Designing a minibinder against a core-binding domain from Aphanomyces

An exposed protein strand poses a double chemical problem: its backbone needs hydrogen-bond partners, while its side chains point to alternate faces and each face needs suitable neighbors. The site on this core-binding (CB) domain-containing protein from Aphanomyces offers such a strand, mixing greasy, aromatic and charged residues, with a loop and part of a helix nearby.

The target sequence is MDRANKVYQKELKRFLDFLGRADELNDPNFAEATLLDVTPEDIRRYFNLKAFGTIAPTPESLPTHARANSLKYVKKMLSAFMPRRMILWDEIRREGNPTRSPVVNDVIKLGMKCYTIVHRVF

The starting binder, 65 residues long, is NNNSKEMKEYILTILERPTGSWAVRIKRKGQVVFLGTIEGSDIPKEEAIARSIAIIERLAEEEDQ

Structure prediction before any mutation:
């Protein structure tokens, strides 16, 4: 697990640090079930920070940090640690893999609607 | 205008909002020189680009004074 997932473990640590829960990885009683309370909104806020530099971007905010492809990879990494990894998020029951939710997918999709163009004037 | 060209380079970044309006950022020499919105609904990407280029060309004229 840890050897094949060094990058994944590092990303989980960053995410837990963002949530103020970094010490949980050092707790000898840590179990993956402790991640059952992670929500799509937690992940959206994390992705907003990575993409925009803020958890609460305005409608005028432009991505200045992580790009959509990087967020897709972060989604894959965090998904691997979720206790109900293979279950799509059910918004009515608030259960499943929170990375596999419309809330998270919408943040990634927003980055895909961003275009950068170089224009030269003589 | 001479064959010796002074070329001004701008970096345009646009983001489509859910309403079809667009956030616009224009950079020149690493500095943000315009930050704003193309207001409206269901504005096509090509129109948003064209309107943003018009802003760039005005900025380029202003730079020449």
């Amino acid at each position: 697990m840890d050897r094949a997932n060094k990058v994944y473990q590092k990303e989980l640590k960053r995410f837990l640090d963002f949530l103020g829960r970094a010490d949980e990885l050092n707790d000898p009683n840590f179990a993956e079930a402790t991640l059952l309370d992670v929500t799509p909104e937690d992940i959206r806020r994390y992705f907003n920070l990575k993409a925009f530099g803020t958890i609460a971007p305005t409608p005028e905010s432009l991505p200045t940090h992580a790009r959509a492809n990087s967020l897709k990879y972060v989604k894959k990494m965090l998904s691997a640690f979720m206790p109900r990894r293979m279950i799509l998020w059910d918004e009515i029951r608030r259960e499943g893999n929170p990375t596999r939710s419309p809330v998270v997918n919408d943040v990634i999709k927003l980055g895909m609607k961003c275009y950068t163009i170089v224009h030269r004037v003589f | 205008n001479n064959n010796s060209k002074e070329m001004k380079e701008y970096i345009l970044t646009i983001l489509e909002r859910p309403t079809g309006s667009w956030a616009v950022r224009i950079k020149r020499k690493g500095q943000v020189v315009f930050l704003g919105t193309i207001e409206g609904s269901d504005i096509p990407k090509e129109e948003a680009i064209a309107r943003s280029i018009a802003i760039i060309e005005r900025l380029a004229e202003e730079e020449d004074q």

All structures here are computed, and every effect on binding comes from a model's rating of the interface, with nothing measured.

At the start, the binder's first strand pairs with the target's through backbone hydrogen bonds running from binder Lys8 and target Val121 to binder Glu16 and target Lys113. The binder's helix covers target Tyr115, Ile117, His119 and Val121, and its second strand meets target Leu62 in the loop. Each variant is compared with the reference, the best design up to that point, and every substitution is in the binder.

Should histidine in place of Asn3, with arginine in place of Glu6, be considered a downgrade? No, it is predicted to be a lateral move. Both sit in the binder's opening loop. His3 gains a contact with target Phe122, while Arg6 only grazes target Val121 and Phe122, as the glutamate did. These peripheral contacts seem to count for little, and the reference stays.

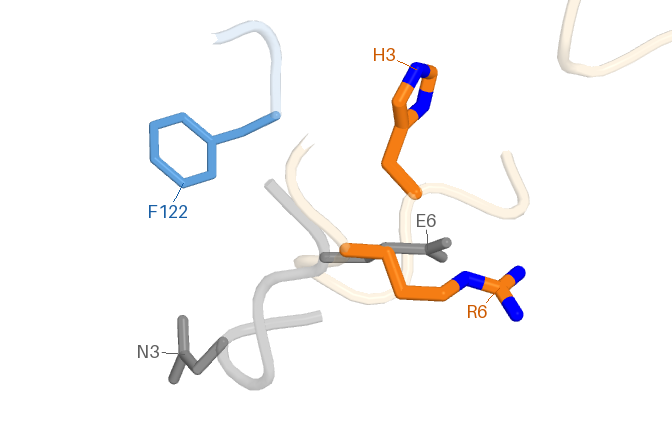
Arginine in place of Glu6 and histidine in place of Asn3 near target Phe122, with old side chains gray, new ones orange and target residues blue. In every panel, a dashed line is a polar contact in that particular model; the description keeps to bonds found in a majority of the models.

Does histidine in place of Asn3, with tyrosine in place of Glu9, deserve priority for making? Not particularly, since predicted binding is unchanged. This time His3 finds no steady partner. On the first strand, Glu9 lies against target Val118 and forms a salt bridge with Arg120, whereas tyrosine only rests on the arginine. A new salt bridge between binder Arg17 and target Glu60 may offset the loss. Neither substitution is kept.

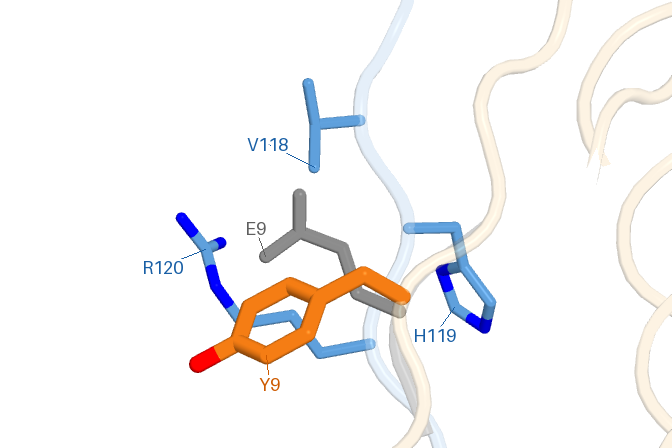
Tyrosine in place of Glu9, beside target Val118, His119 and Arg120.

Is binding improved by phenylalanine in place of Leu15 and glutamine in place of Ile53? No, it is predicted to be on a par. Leu15, on the first strand, nestles among target Leu62, Pro63, Leu110, Lys113 and Cys114, and the ring keeps those neighbors. In the helix, Gln53 still lies against target His119 and adds a hydrogen bond, while binder Glu57 now touches target Val121. The added contacts bring no net gain, so the reference stands.

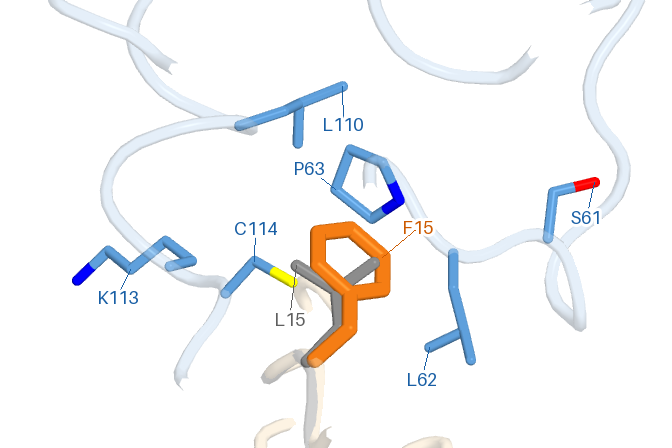
Phenylalanine in place of Leu15, among target Leu62, Pro63, Leu110, Lys113 and Cys114.

Is threonine in place of Glu9 a step down? No, the model rates it about the same. The short, neutral side chain still touches target Arg120 but gives up the salt bridge and the contact with Val118. Because this substitution comes alone, it suggests that the charge pair is dispensable in this design. Glu9 remains.

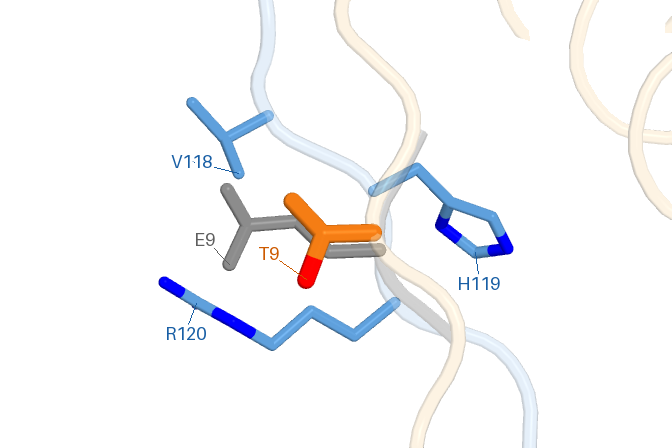
Threonine in place of Glu9, near target Val118, His119 and Arg120.

Should valine in place of Ala23 be a priority? Yes, predicted binding rises sharply. On the second strand, alanine reaches only target Leu62, while valine lies against Glu60 as well. Its branched side chain suits a strand and probably fills spare room beside the target's loop. This variant becomes the reference.

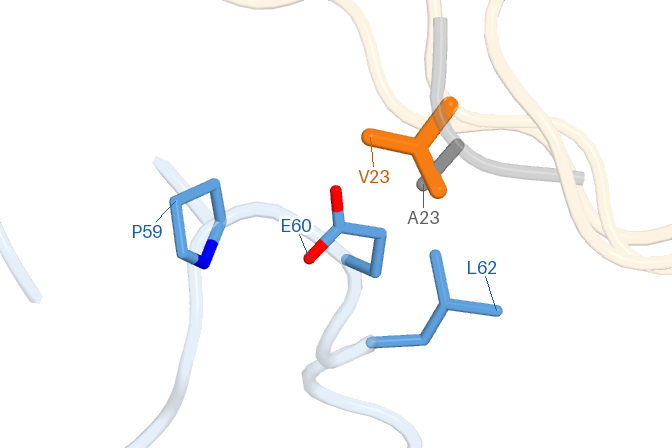
Valine in place of Ala23, beside target Pro59, Glu60 and Leu62.

Do glutamate in place of Lys8 and arginine in place of Trp22 improve binding? No, predicted binding falls steeply, and the model cannot place the binder with confidence. In the reference, Lys8 bonds to target Val121 through its backbone, which glutamate could also do, and Trp22 on the second strand rests against target Tyr115. Losing that aromatic packing is the likelier cause, though the two changes are not separated. Both are dropped.

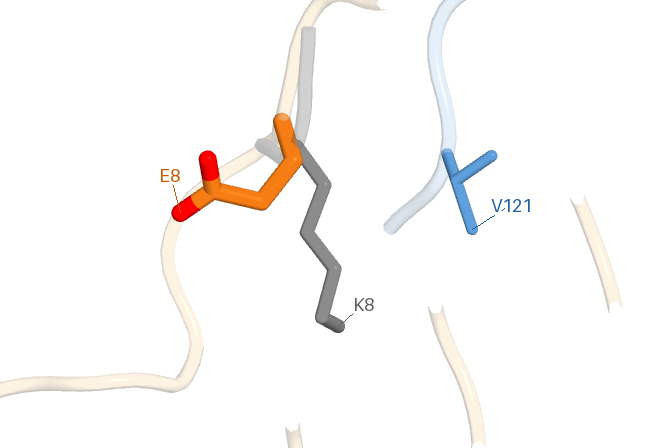
Glutamate in place of Lys8, next to target Val121.

Would histidine in place of Asn3, with methionine in place of Thr37, count as a downgrade? No, it is a predicted upgrade. Position 3 has no steady target contact before or after. On the third strand, methionine just brushes target Glu60, where threonine had no steady partner. Such slight contact does not really explain the gain, and neither substitution can be credited alone. Both enter the reference.

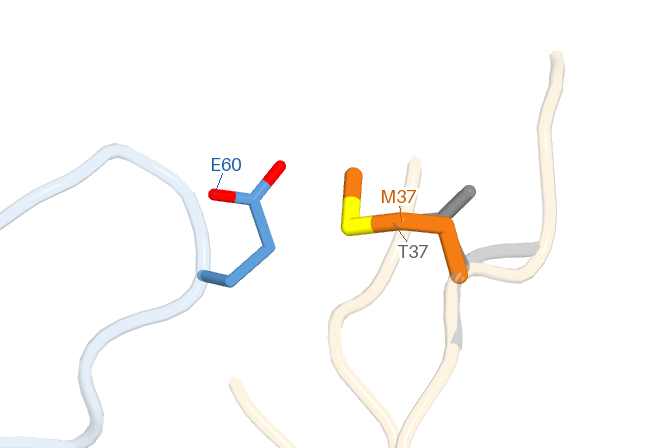
Methionine in place of Thr37, near target Glu60.

Is a variant with glutamine in place of Glu9 and leucine in place of Val23 worth prioritizing? No, predicted binding falls. Gln9 keeps the packing on target Val118 and Arg120, exchanging the salt bridge for a hydrogen bond, and Leu23 touches target Glu60 and Leu62 just as valine does. Since position 9 tolerated neutral residues earlier, leucine may fit the loop less well, but the contacts do not settle it. The reference holds.

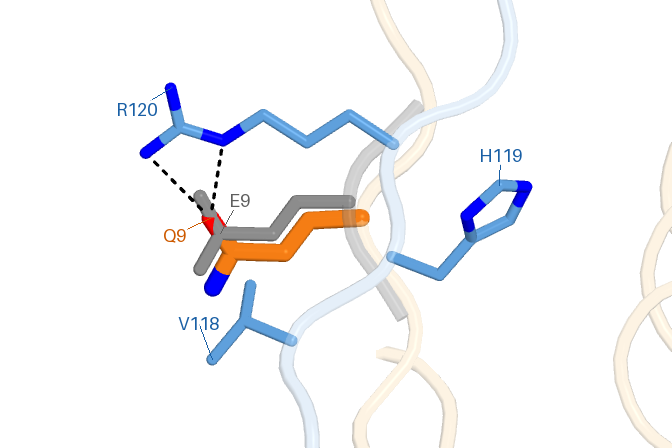
Glutamine in place of Glu9, beside target Val118, His119 and Arg120.

Does binding improve with phenylalanine in place of Lys5 and aspartate in place of Ile14? No, it is predicted to decline greatly, with no reliable binding arrangement. In the reference, Lys5 touches target Phe122 from the loop, while Ile14 both pairs with the backbone of target Tyr115 and packs on that residue. Aspartate is a poor strand former and would put a charge into this greasy contact, making it the stronger suspect. Neither change is kept.

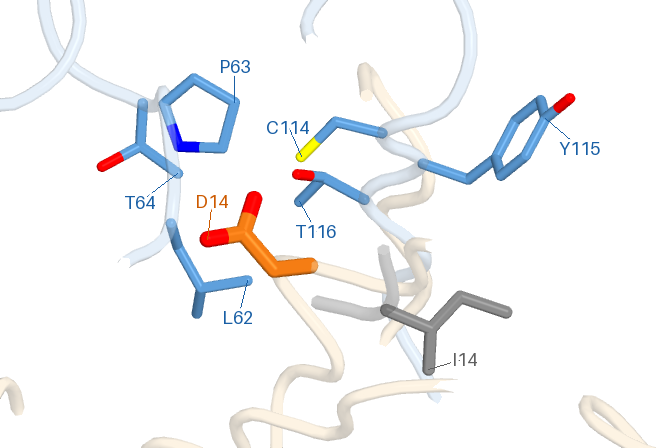
Aspartate in place of Ile14, with the variant laid onto the earlier design's pose near target Cys114, Tyr115 and Thr116.

Should arginine in place of Val23, with leucine in place of Ile56, be seen as a downgrade? Yes, a large one by prediction, and the binder's placement becomes uncertain. Val23 had fitted against target Glu60 and Leu62, and Ile56 in the helix against target His119. Arginine might seem a natural partner for the glutamate, but it may be too long for a spot that suits valine. The milder helix change could also contribute, and both are discarded.

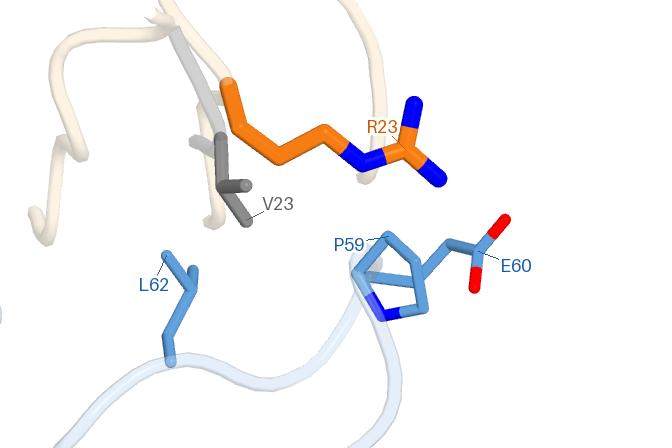
Arginine in place of Val23, near target Pro59, Glu60 and Leu62.

Should phenylalanine in place of Leu15 and leucine in place of Lys45 move up the list for making? No, predicted binding drops heavily, and no dependable complex emerges. Phe15 was tolerated before, which points toward the loss of Lys45, a helix residue lying against target Tyr115. However, the reference has since gained Val23, which shares target Leu62 with position 15, so the ring may now be crowded. The reference is retained.

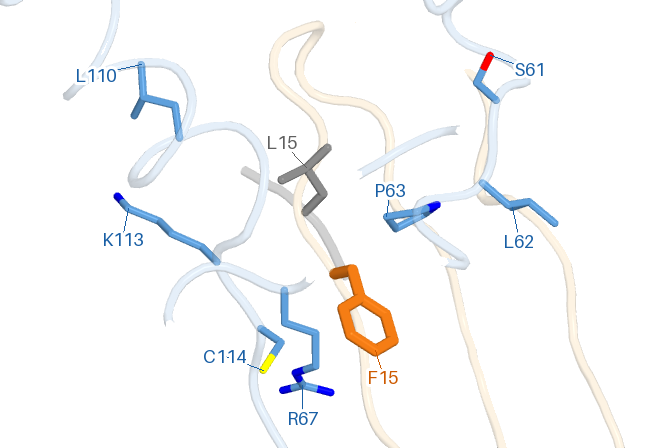
Phenylalanine in place of Leu15, with target Leu62, Pro63, Leu110, Lys113 and Cys114.

Is binding better with leucine in place of Tyr10 and methionine in place of Trp22? No, it is predicted to be much worse. On the first strand, Leu10 keeps the backbone bond to target His119 but loses tyrosine's packing on Val121, and Met22 fails to hold target Tyr115. Binder Glu16 now touches Tyr115, but binder Ile11, Leu12 and Ala60 lose their packing on target Val118, Ile117 and Val121, respectively. Removing both aromatic residues appears to loosen the interface widely, so they stay.

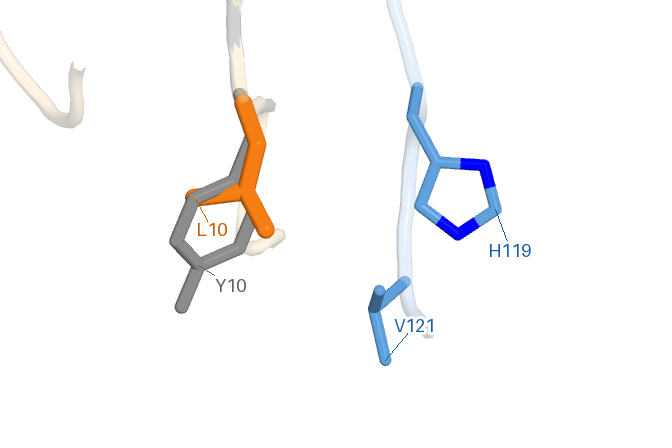
Leucine in place of Tyr10, beside target His119 and Val121.

Is leucine in place of Ile49 a downgrade? No, the prediction is essentially level. Either side chain reaches from the helix to target Ile117, suggesting that this greasy contact accepts some variation in shape. Ile49 remains.

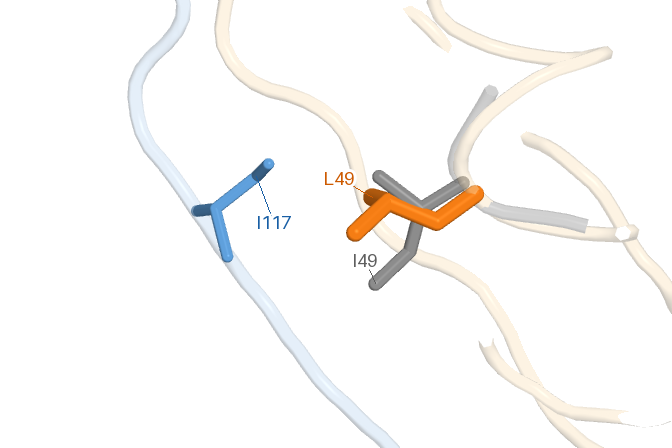
Leucine in place of Ile49, against target Ile117.

Is there reason to prioritize glutamine in place of Glu16? None in particular, as predicted binding is unchanged. Glutamine keeps the backbone hydrogen bond to target Lys113 while losing the packing against it. The backbone seems to do the main work here, and the reference stays.

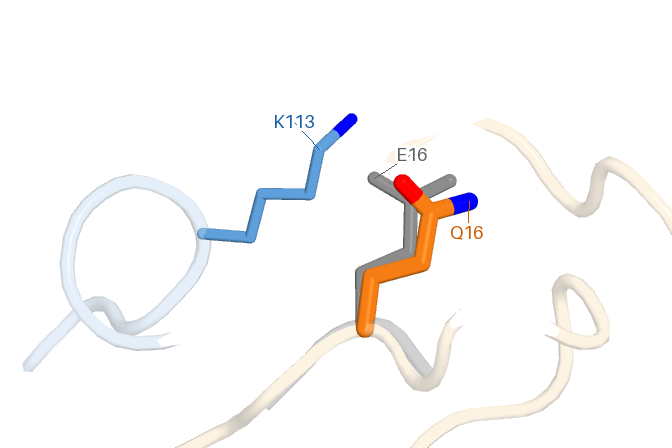
Glutamine in place of Glu16, next to target Lys113.

Do methionine in place of Glu9 and leucine in place of Arg17 give better binding? No, the model predicts a steep decline. Met9 touches target Val118 but leaves Arg120 altogether, and binder Ile11 loses its contact with Val118. At the end of the first strand, Leu17 only skims target Pro59, as arginine does in the reference. Every earlier replacement at position 9 kept some contact with Arg120, so that loss may matter, though Leu17 could also be responsible. Both are rejected.

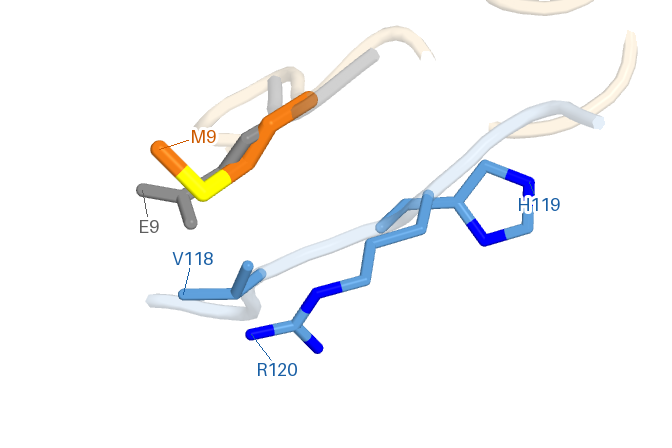
Methionine in place of Glu9, near target Val118, His119 and Arg120.

Should glutamine in place of Leu35, with glutamine in place of Ala60, be considered a downgrade? No, it is a predicted upgrade. On the third strand, Leu35 hardly reaches target Glu60, whereas Gln35 hydrogen-bonds to its backbone. In the helix, binder Gln60 keeps alanine's contact with target Val121 and adds a bond to the backbone of Phe122. Both amides plausibly help by satisfying exposed backbone groups, though their shares are unknown. Both are kept.

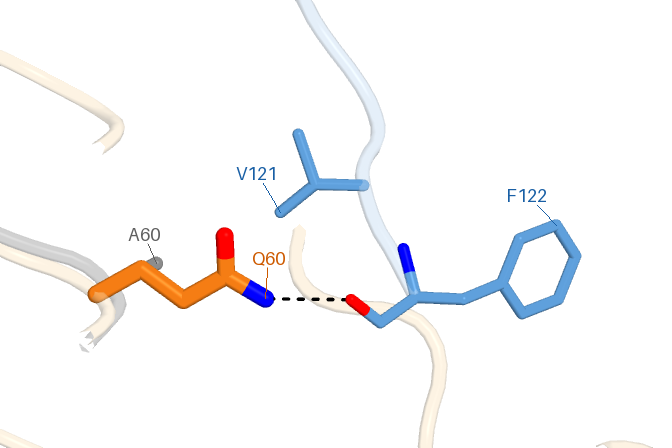
Glutamine in place of Ala60, beside target Val121 and Phe122.

This last variant is the best overall, carrying His3, Val23, Gln35, Met37 and Gln60. Its interface is modelled with confidence, and it is predicted to bind far better than the starting design.

Its sequence is NNHSKEMKEYILTILERPTGSWVVRIKRKGQVVFQGMIEGSDIPKEEAIARSIAIIERLQEEEDQ

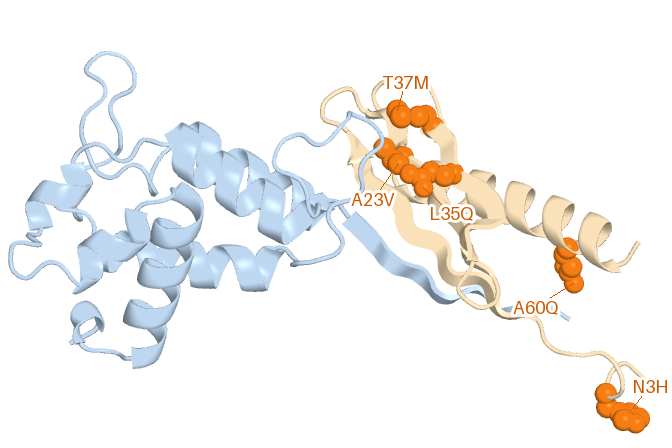
The final complex, with the target pale blue, the binder pale orange and the side chains that differ from the start shown as orange spheres.

The predictions favor a binder whose positions 8, 10, 12, 14 and 16 pair with the target's strand, supported by generous packing. That means keeping binder Ile14, Trp22 and Lys45 around target Tyr115, Tyr10 against target Val121, greasy residues at 12 and 49 against target Ile117, and Leu15 between the target's loop and helix. At the loop, they most clearly favor a compact, branched valine at binder position 23. At the margins, they favor glutamines at 35 and 60 that reach the target's backbone, with Met37 beside target Glu60. Binder position 9 seems to need contact with target Arg120 more than a negative charge. The changes to avoid, each inferred from paired substitutions, are charges at 14 or 22, longer side chains at 23, and removal of the aromatic residues at 10 and 22.